Engineer: The site offers an exposed strand, with hydrophobic side chains and charged helices beside it. How does a binder satisfy backbone hydrogen bonds, greasy surfaces and charges at once? The target is a phosphoadenosine phosphosulphate reductase domain-containing protein from Eubacteriales.

Its sequence: MRYICNWSGGKDSTASIILAHENNEPLNIILFVEVMYDHKRGISGENPKHMAFIENTAKPLFESWGYQVVILRSAKDYLSFFNHIIQNPTKHKEHKGLRFGFPHTGTCGIKRDCKIKAINDFLKTFDEQVIQYIGICPEEHKRLTSLHKQENSMSLLEKYGFSEKMAMEKCREYGLLSPGYELSDRGGCWFCPNAKLDEHREIKKIFPEIWKEFVSLEKETDVANSIWNIYGKYTLQEIDRLLGKDDRNNPCQPF

The 65-residue starting minibinder: MKRERSTRTATLRDPETGEDVTATFVLERLEGSKNPSLSIDIGVPPSVMSLQLREAQRLLKEAAR

The two are predicted to dock like this:
């Protein structure tokens, strides 16, 4: 029997690993799937501070506890999703031959195609029963109801009664609270419309040429889904201009 | 901390095209650890992905102490 933690580096999944360690719960593999913006160039979709935390802080500690850390970097990436040529449209026949464009904000095709698929394909390679630890806190009643319908999944946060606050404090106790979560209460891709302005500002600062390229996608032609954030207040061009005003009025401070 | 790092390759036959695909695997072992960690780029065609991930499993089992 194999025990695997689906680990995002966030407080809930990280606290689950700490609980397994403290309580001698079975755990073999800590699985992290890195979503890519451009796999060919090695450009991550994850916040760079979060990836540094994963690779330089958390991974070595978990390995010292005897766990295997498996990092999967998806070949399918944001740019390949954007540039995918629509072959057999079901609703909008006029979209045939166009690039797909921006993922829909309500259902993230990037998460489905780059992360969830890789996790499921990895789990299928085991020739023995696999138990998954999922970081769901006791107060998340709907998520727990869905979890309990799954035969081979459980929550150590539920088992040990760890609230969101307790999970965060447990991570802090071990120095395992990711810097990426200090700027945002979510772990997610920097190119997502749900990302906060501070994440966009950080990416523009760290990767100014990649940020410029990403913003230019909004001007691409022959694209079926040409609007980055169809339900949001701002376009990518407007976000970029807003960040430019901040630079002029509040110059970058030294680290 | 001392880490042992090795890079492994495997040639995987694409069942849809019959062509060979080279996959690369990075194994790292923290000194004193029983089991290595693994990093892989899933850069192979979808038809080869399950073969790549099965080879990853084989390498992890082989490298365990």
């Amino acid at each position: 029997m194999r025990y695997i933690c689906n680990w995002s580096g966030g407080k809930d999944s990280t606290a689950s690993i700490i609980l397994a360690h403290e309580n001698n719960e079975p755990l073999n593999i800590i699985l992290f799937v890195e979503v890519m913006y451009d796999h060919k160039r090695g450009i991550s979709g994850e916040n760079p501070k979060h990836m540094a935390f994963i690779e330089n802080t958390a991974k070595p500690l978990f390995e010292s506890w005897g766990y295997q850390v498996v990092i999967l970097r998806s070949a399918k990436d944001y740019l390949s999703f954007f540039n995918h040529i629509i072959q057999n449209p079901t609703k909008h026949k006029e979209h045939k031959g166009l690039r797909f464009g921006f993922p829909h904000t309500g259902t993230c095709g990037i998460k489905r195609d780059c992360k969830i698929k890789a996790i499921n394909d990895f789990l299928k390679t085991f020739d023995e029963q696999v138990i998954q630890y999922i970081g769901i806190c006791p107060e998340e009643h709907k998520r727990l109801t869905s979890l309990h319908k799954q035969e081979n999944s459980m929550s150590l946060l539920e088992k040990y009664g760890f609230s969101e606050k307790m999970a965060m404090e447990k991570c802090r106790e071990y120095g395992l609270l990711s810097p990426g979560y200090e700027l945002s209460d979510r772990g997610g891709c920097w190119f997502c419309p749900n990302a906060k302005l501070d994440e966009h500002r950080e990416i523009k600062k760290i990767f100014p040429e990649i940020w410029k390229e990403f913003v230019s996608l909004e001007k691409e032609t022959d694209v079926a889904n040409s609007i980055w954030n169809i339900y949001g207040k701002y376009t990518l061009q407007e976000i970029d201009r807003l960040l430019g005003k901040d630079d002029r009025n509040n110059p970058c401070q030294p680290f | 901390m001392k880490r042992e790092r090795s890079t492994r390759t495997a040639t995987l036959r694409d069942p849809e095209t019959g062509e060979d695909v080279t996959a690369t695997f990075v194994l790292e072992r923290l000194e004193g650890s029983k089991n290595p960690s693994l990093s892989i780029d899933i850069g192979v065609p979808p038809s080869v992905m399950s073969l790549q991930l099965r080879e990853a499993q084989r390498l992890l089992k082989e490298a365990a102490r």

Analyst: Every structure and outcome here is a computational prediction, with no assay behind it. The binder's third strand pairs with target Val69, Ile71 and Arg73, while its helix lies against target Asp121, Phe122 and Thr125. Each step is compared with the working design, the best so far.

Engineer: Swaps all refer to the binder, then. True or false: Ser37His is predicted to bind less tightly than the start.

Analyst: True, far less tightly. On the third strand, Ser37 hydrogen-bonds to target Glu63 and the backbone of target Val69. Histidine yields no reliable pose, perhaps because its ring cannot fit that close polar arrangement.

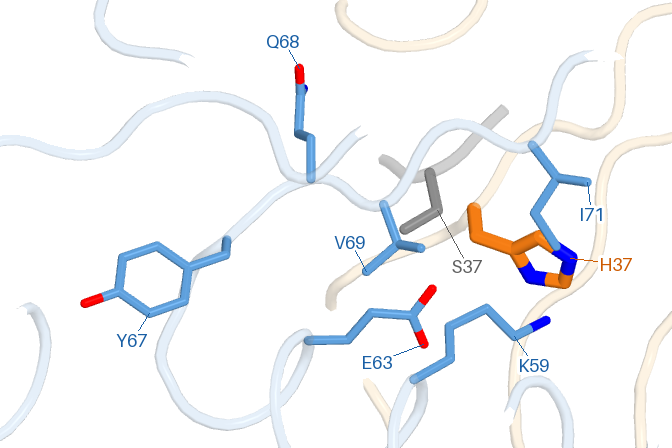
Ser37His near target Glu63 and Val69, with the old side chain gray, the new one orange and target residues blue. Only one of the repeated predictions is pictured each time, with dashes for its possible hydrogen bonds; some don't hold up in repeat predictions, and the text doesn't count them.

Engineer: Would Ser50Phe make a stronger or a weaker candidate?

Analyst: Stronger, the prediction suggests. The helix serine only grazes target Thr125, whereas phenylalanine rests against Lys124 and Thr125, probably covering their nonpolar portions. Binder Met49 also gains contact with target Lys117. The swap is kept.

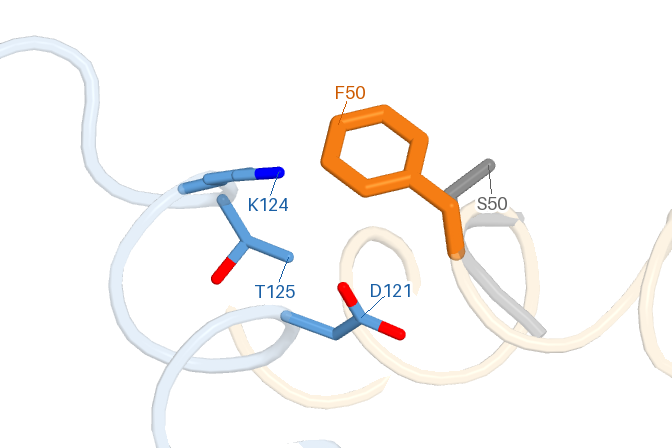
Ser50Phe with target Asp121, Lys124 and Thr125.

Engineer: Is Glu28Asp expected to bind more tightly or more loosely?

Analyst: Neither; predicted binding is about the same. Both acids reach from the second strand to form a salt bridge with target Lys59, so the shorter one apparently suffices. Glu28 stays.

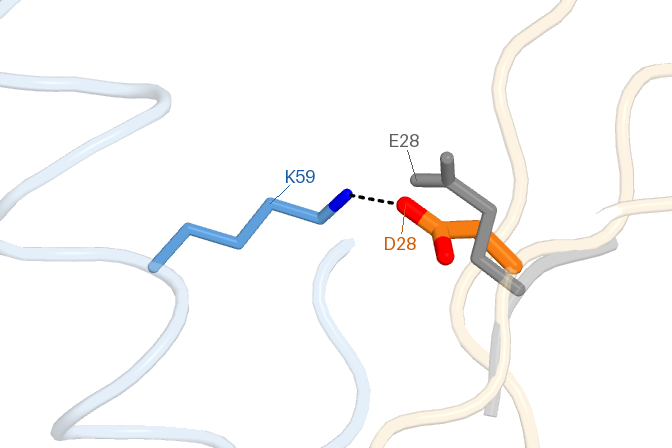
Glu28Asp with target Lys59.

Engineer: Does Ser39Ile + Ile40Leu + Leu60Tyr weaken or strengthen modelled binding?

Analyst: It weakens it greatly. Binder Ile40 pairs with the target strand and touches Leu72 there, while neighbouring Ser39 and helix residue Leu60 hardly meet the target. The variant has no dependable pose, and this step cannot apportion blame.

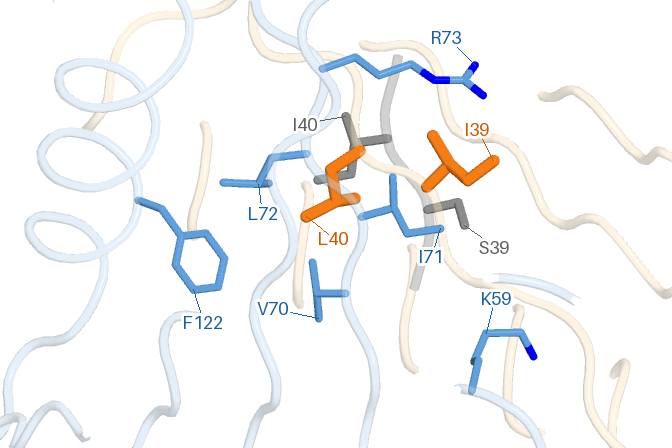
Ser39Ile + Ile40Leu with target Lys59, Ile71, Leu72 and Arg73.

Engineer: True or false: Ile40Trp lowers predicted affinity.

Analyst: True, by a wide margin. Tryptophan still touches target Leu72, but the backbone bonds to Ile71 and Arg73 disappear. Binder Ile42 also loses its bond to target Arg73 and its packing against Leu72 and Ala75, although binder Met49 now reaches Ala75. The bulky ring seems to pry the strands apart.

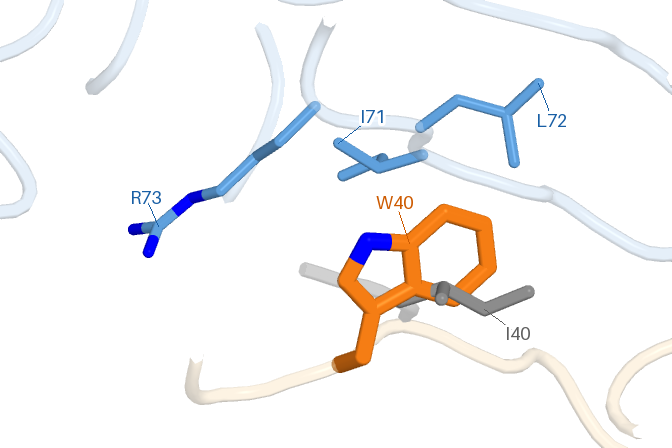
Ile40Trp with target Ile71, Leu72 and Arg73.

Engineer: Would Asn35Arg + Ile42Leu + Met49Tyr be a stronger or a weaker candidate?

Analyst: Stronger, as modelled, and it becomes the working design. In the binder's loops, Arg35 retains contact with target Gln68, and Leu42 with target Leu72 and Ala75, though the backbone bond to Ala75 goes. On the helix, Tyr49 trades target Lys117 and Asp121 for Ala75. Binder Leu53 gains target Thr125, and binder Leu60 engages target Gln68 and Val70. The helix may sit better, but this step credits no single swap.

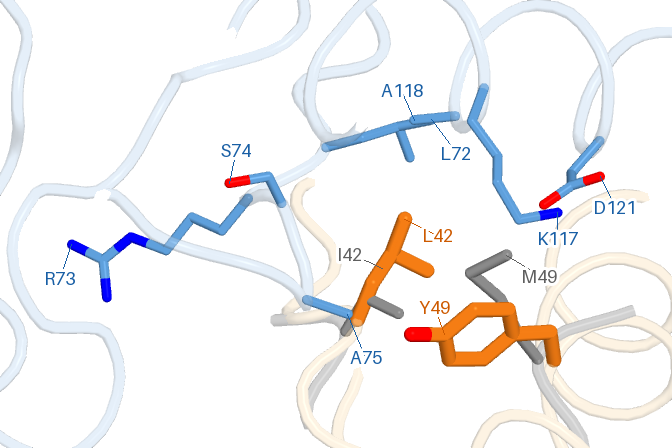
Ile42Leu + Met49Tyr with target Leu72, Ala75, Lys117 and Asp121.

Engineer: Should Ser33Asp bind more tightly or more loosely than that design?

Analyst: Much more loosely, by prediction. The loop serine just brushes target Glu63. Aspartate finds no lasting partner, the pose shifts, and binder Asp41 stops packing against target Arg73. Repulsion from Glu63 is a plausible cause.

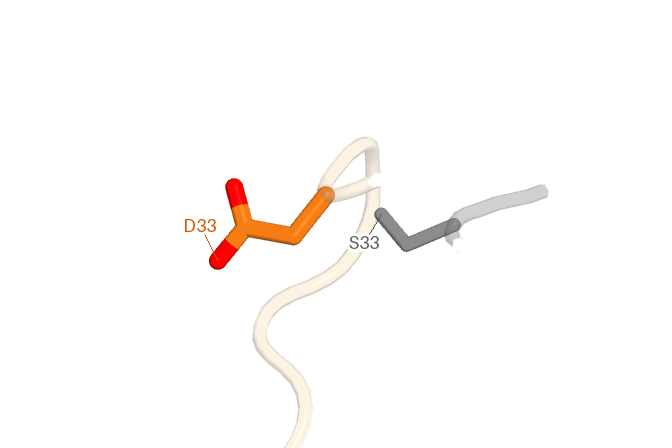
Ser33Asp, with the old binder laid onto the new pose and no target residue near enough to draw.

Engineer: Does Ser37Thr weaken or strengthen computed binding?

Analyst: It weakens it sharply, leaving no credible pose. Threonine retains a hydroxyl like the one serine offers target Glu63 and Val69, but adds a methyl branch. Taken with histidine, that suggests very little spare room.

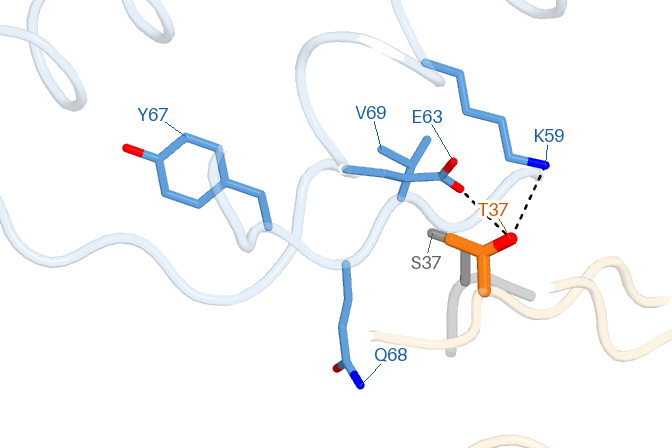
Ser37Thr with target Glu63, Tyr67 and Val69.

Engineer: True or false: Ala64Glu is predicted to bind less tightly.

Analyst: False; the two come out roughly equal. Alanine, near the binder's end, has no stable contact. Glutamate forms a salt bridge with target Arg2, and binder Leu42 gains packing against target Arg73, but binder Leu60 loses its bond to target Gln68. These changes may cancel. Ala64 stays.

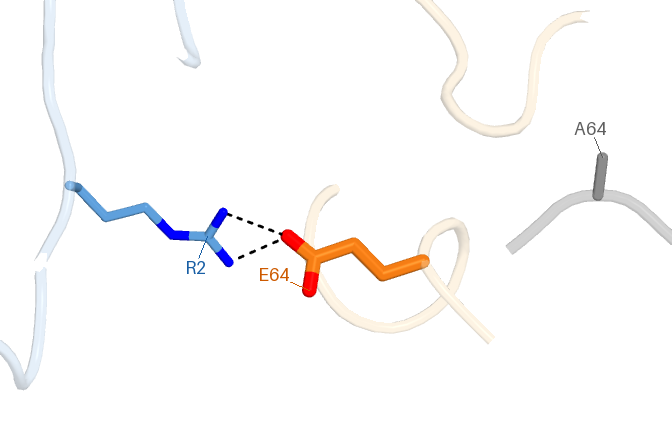
Ala64Glu with target Arg2, the old binder laid onto the new pose.

Engineer: Is Leu38Gln a stronger or a weaker candidate?

Analyst: Far weaker in the prediction. Its backbone still pairs with target Val69 and Ile71. Further along, binder Asp41 loses packing against target His39 and Arg73, and binder Leu42 leaves target Leu72 while gaining a backbone bond to Ala75. A hydrophobic side chain at 38 may help position the whole strand.

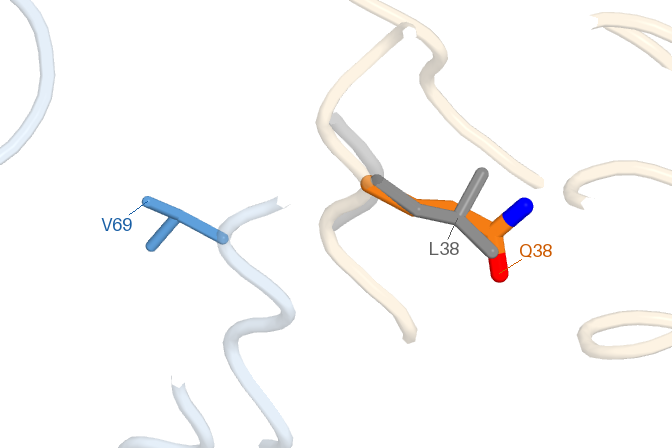
Leu38Gln with target Val69.

Engineer: Is Gly43Glu modelled as binding more tightly or more loosely?

Analyst: More loosely. The loop glycine skims target His39 and Ala75. Glutamate settles against His39, but binder Asp41 loses its packing there and against target Arg73, and binder Leu42 loses target Leu72. The new contact seems to displace more useful ones.

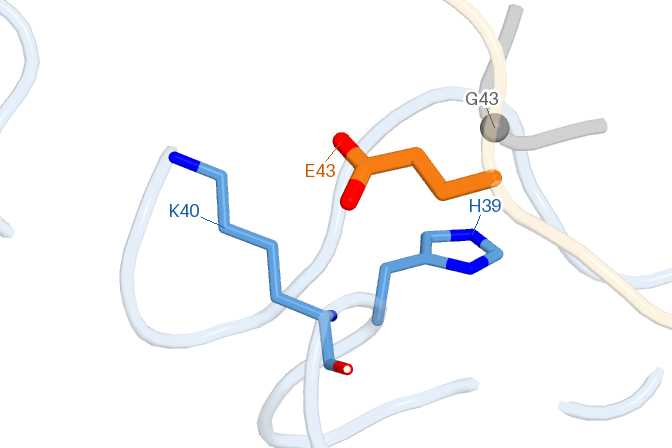
Gly43Glu with target His39 and Lys40.

Engineer: Does Leu60Tyr alone weaken or strengthen predicted binding?

Analyst: It weakens it severely. In the working design, Leu60 nestles against target Val70 and Phe122 and makes a backbone hydrogen bond to Gln68. Tyrosine gives no trustworthy pose, perhaps being too large. It could explain the earlier loss alongside Ser39Ile + Ile40Leu, without clearing those swaps.

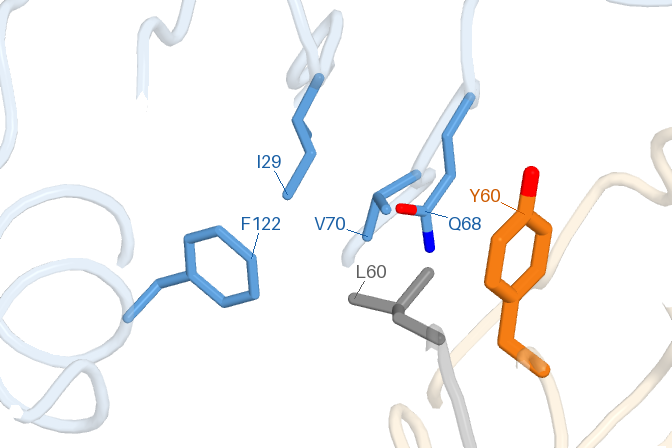
Leu60Tyr with target Ile29, Gln68, Val70 and Phe122.

Engineer: True or false: Tyr49Met is expected to bind less tightly.

Analyst: False; predicted binding is tighter, and the swap is kept. The restored methionine touches target Lys117 instead of Ala75, while binder Leu53 loses target Thr125. Its flexible chain may suit the lysine's hydrocarbon stem. The earlier triple's gain therefore appears to come from Asn35Arg, Ile42Leu or both.

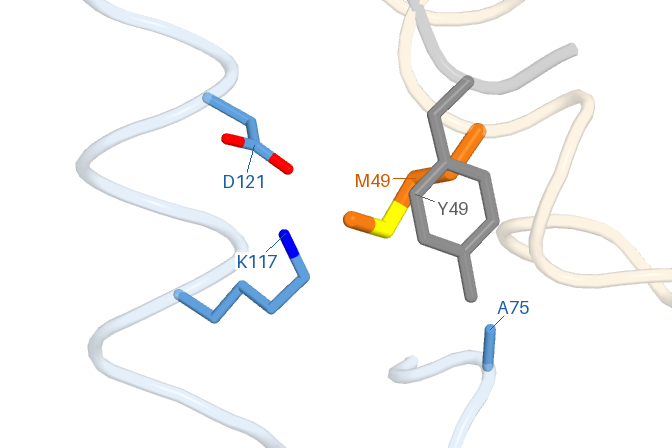
Tyr49Met with target Ala75, Lys117 and Asp121.

Engineer: Would Leu38Gly + Gln57Glu + Ala63Ser be stronger or weaker?

Analyst: Much weaker, as computed, with no convincing pose. Glycine may loosen the pairing strand, and glutamate removes the amide of helix residue Gln57, which hydrogen-bonds to target Thr125 and touches Phe126. Binder Ala63, in a loop, has no persistent contact. Their effects cannot be separated.

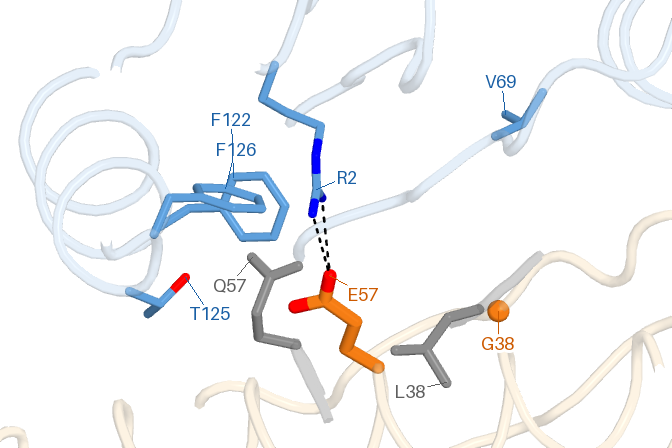
Leu38Gly + Gln57Glu with target Val69, Thr125 and Phe126.

Engineer: Does Arg3Tyr + Arg54Ser + Gln57Trp bind more tightly or more loosely in the prediction?

Analyst: Far more loosely, and its placement is uncertain. On the binder's first strand, Arg3 forms a salt bridge with target Glu63, despite lying near target Lys59. On its helix, Arg54 and Gln57 both meet target Thr125. Losing any of these contacts might matter.

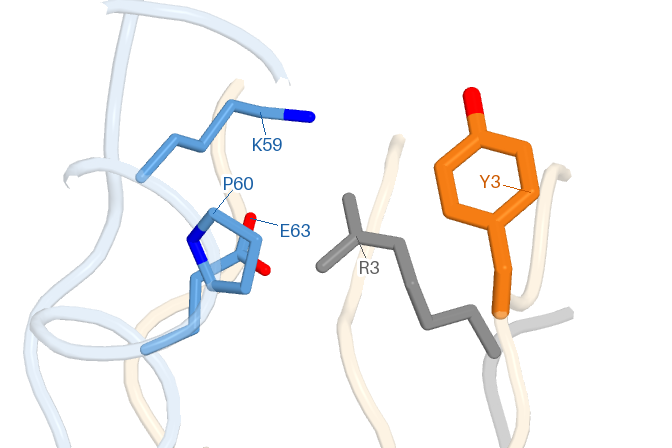
Arg3Tyr with target Lys59, Pro60 and Glu63, the variant laid onto the earlier design's pose.

Engineer: Which design ranks highest overall?

Analyst: The one carrying Asn35Arg + Ile42Leu + Ser50Phe. It ranks far above the start, with a confidently predicted interface.

Its sequence: MKRERSTRTATLRDPETGEDVTATFVLERLEGSKRPSLSIDLGVPPSVMFLQLREAQRLLKEAAR

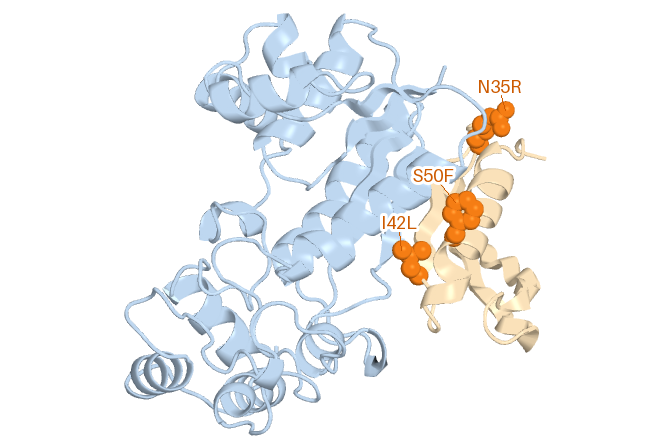
The final complex, with the target pale blue, the binder pale orange and side chains differing from the start as orange spheres.

Engineer: What does this target want from a binder?

Analyst: The predictions favor intact backbone pairing from binder positions 38, 40 and 42 to target Val69, Ile71 and Arg73, with aliphatic side chains there and a small serine at 37. On the binder's helix they favor methionine at 49, phenylalanine at 50 and leucine at 60, with Leu53 and Gln57 also meeting the target helix. Either acid serves at binder position 28, opposite target Lys59.

They disfavor extra bulk at binder positions 37, 40 and 60, glutamine at 38, and acids at 33 and 43. Added contact appears most useful when the paired strands stay in place.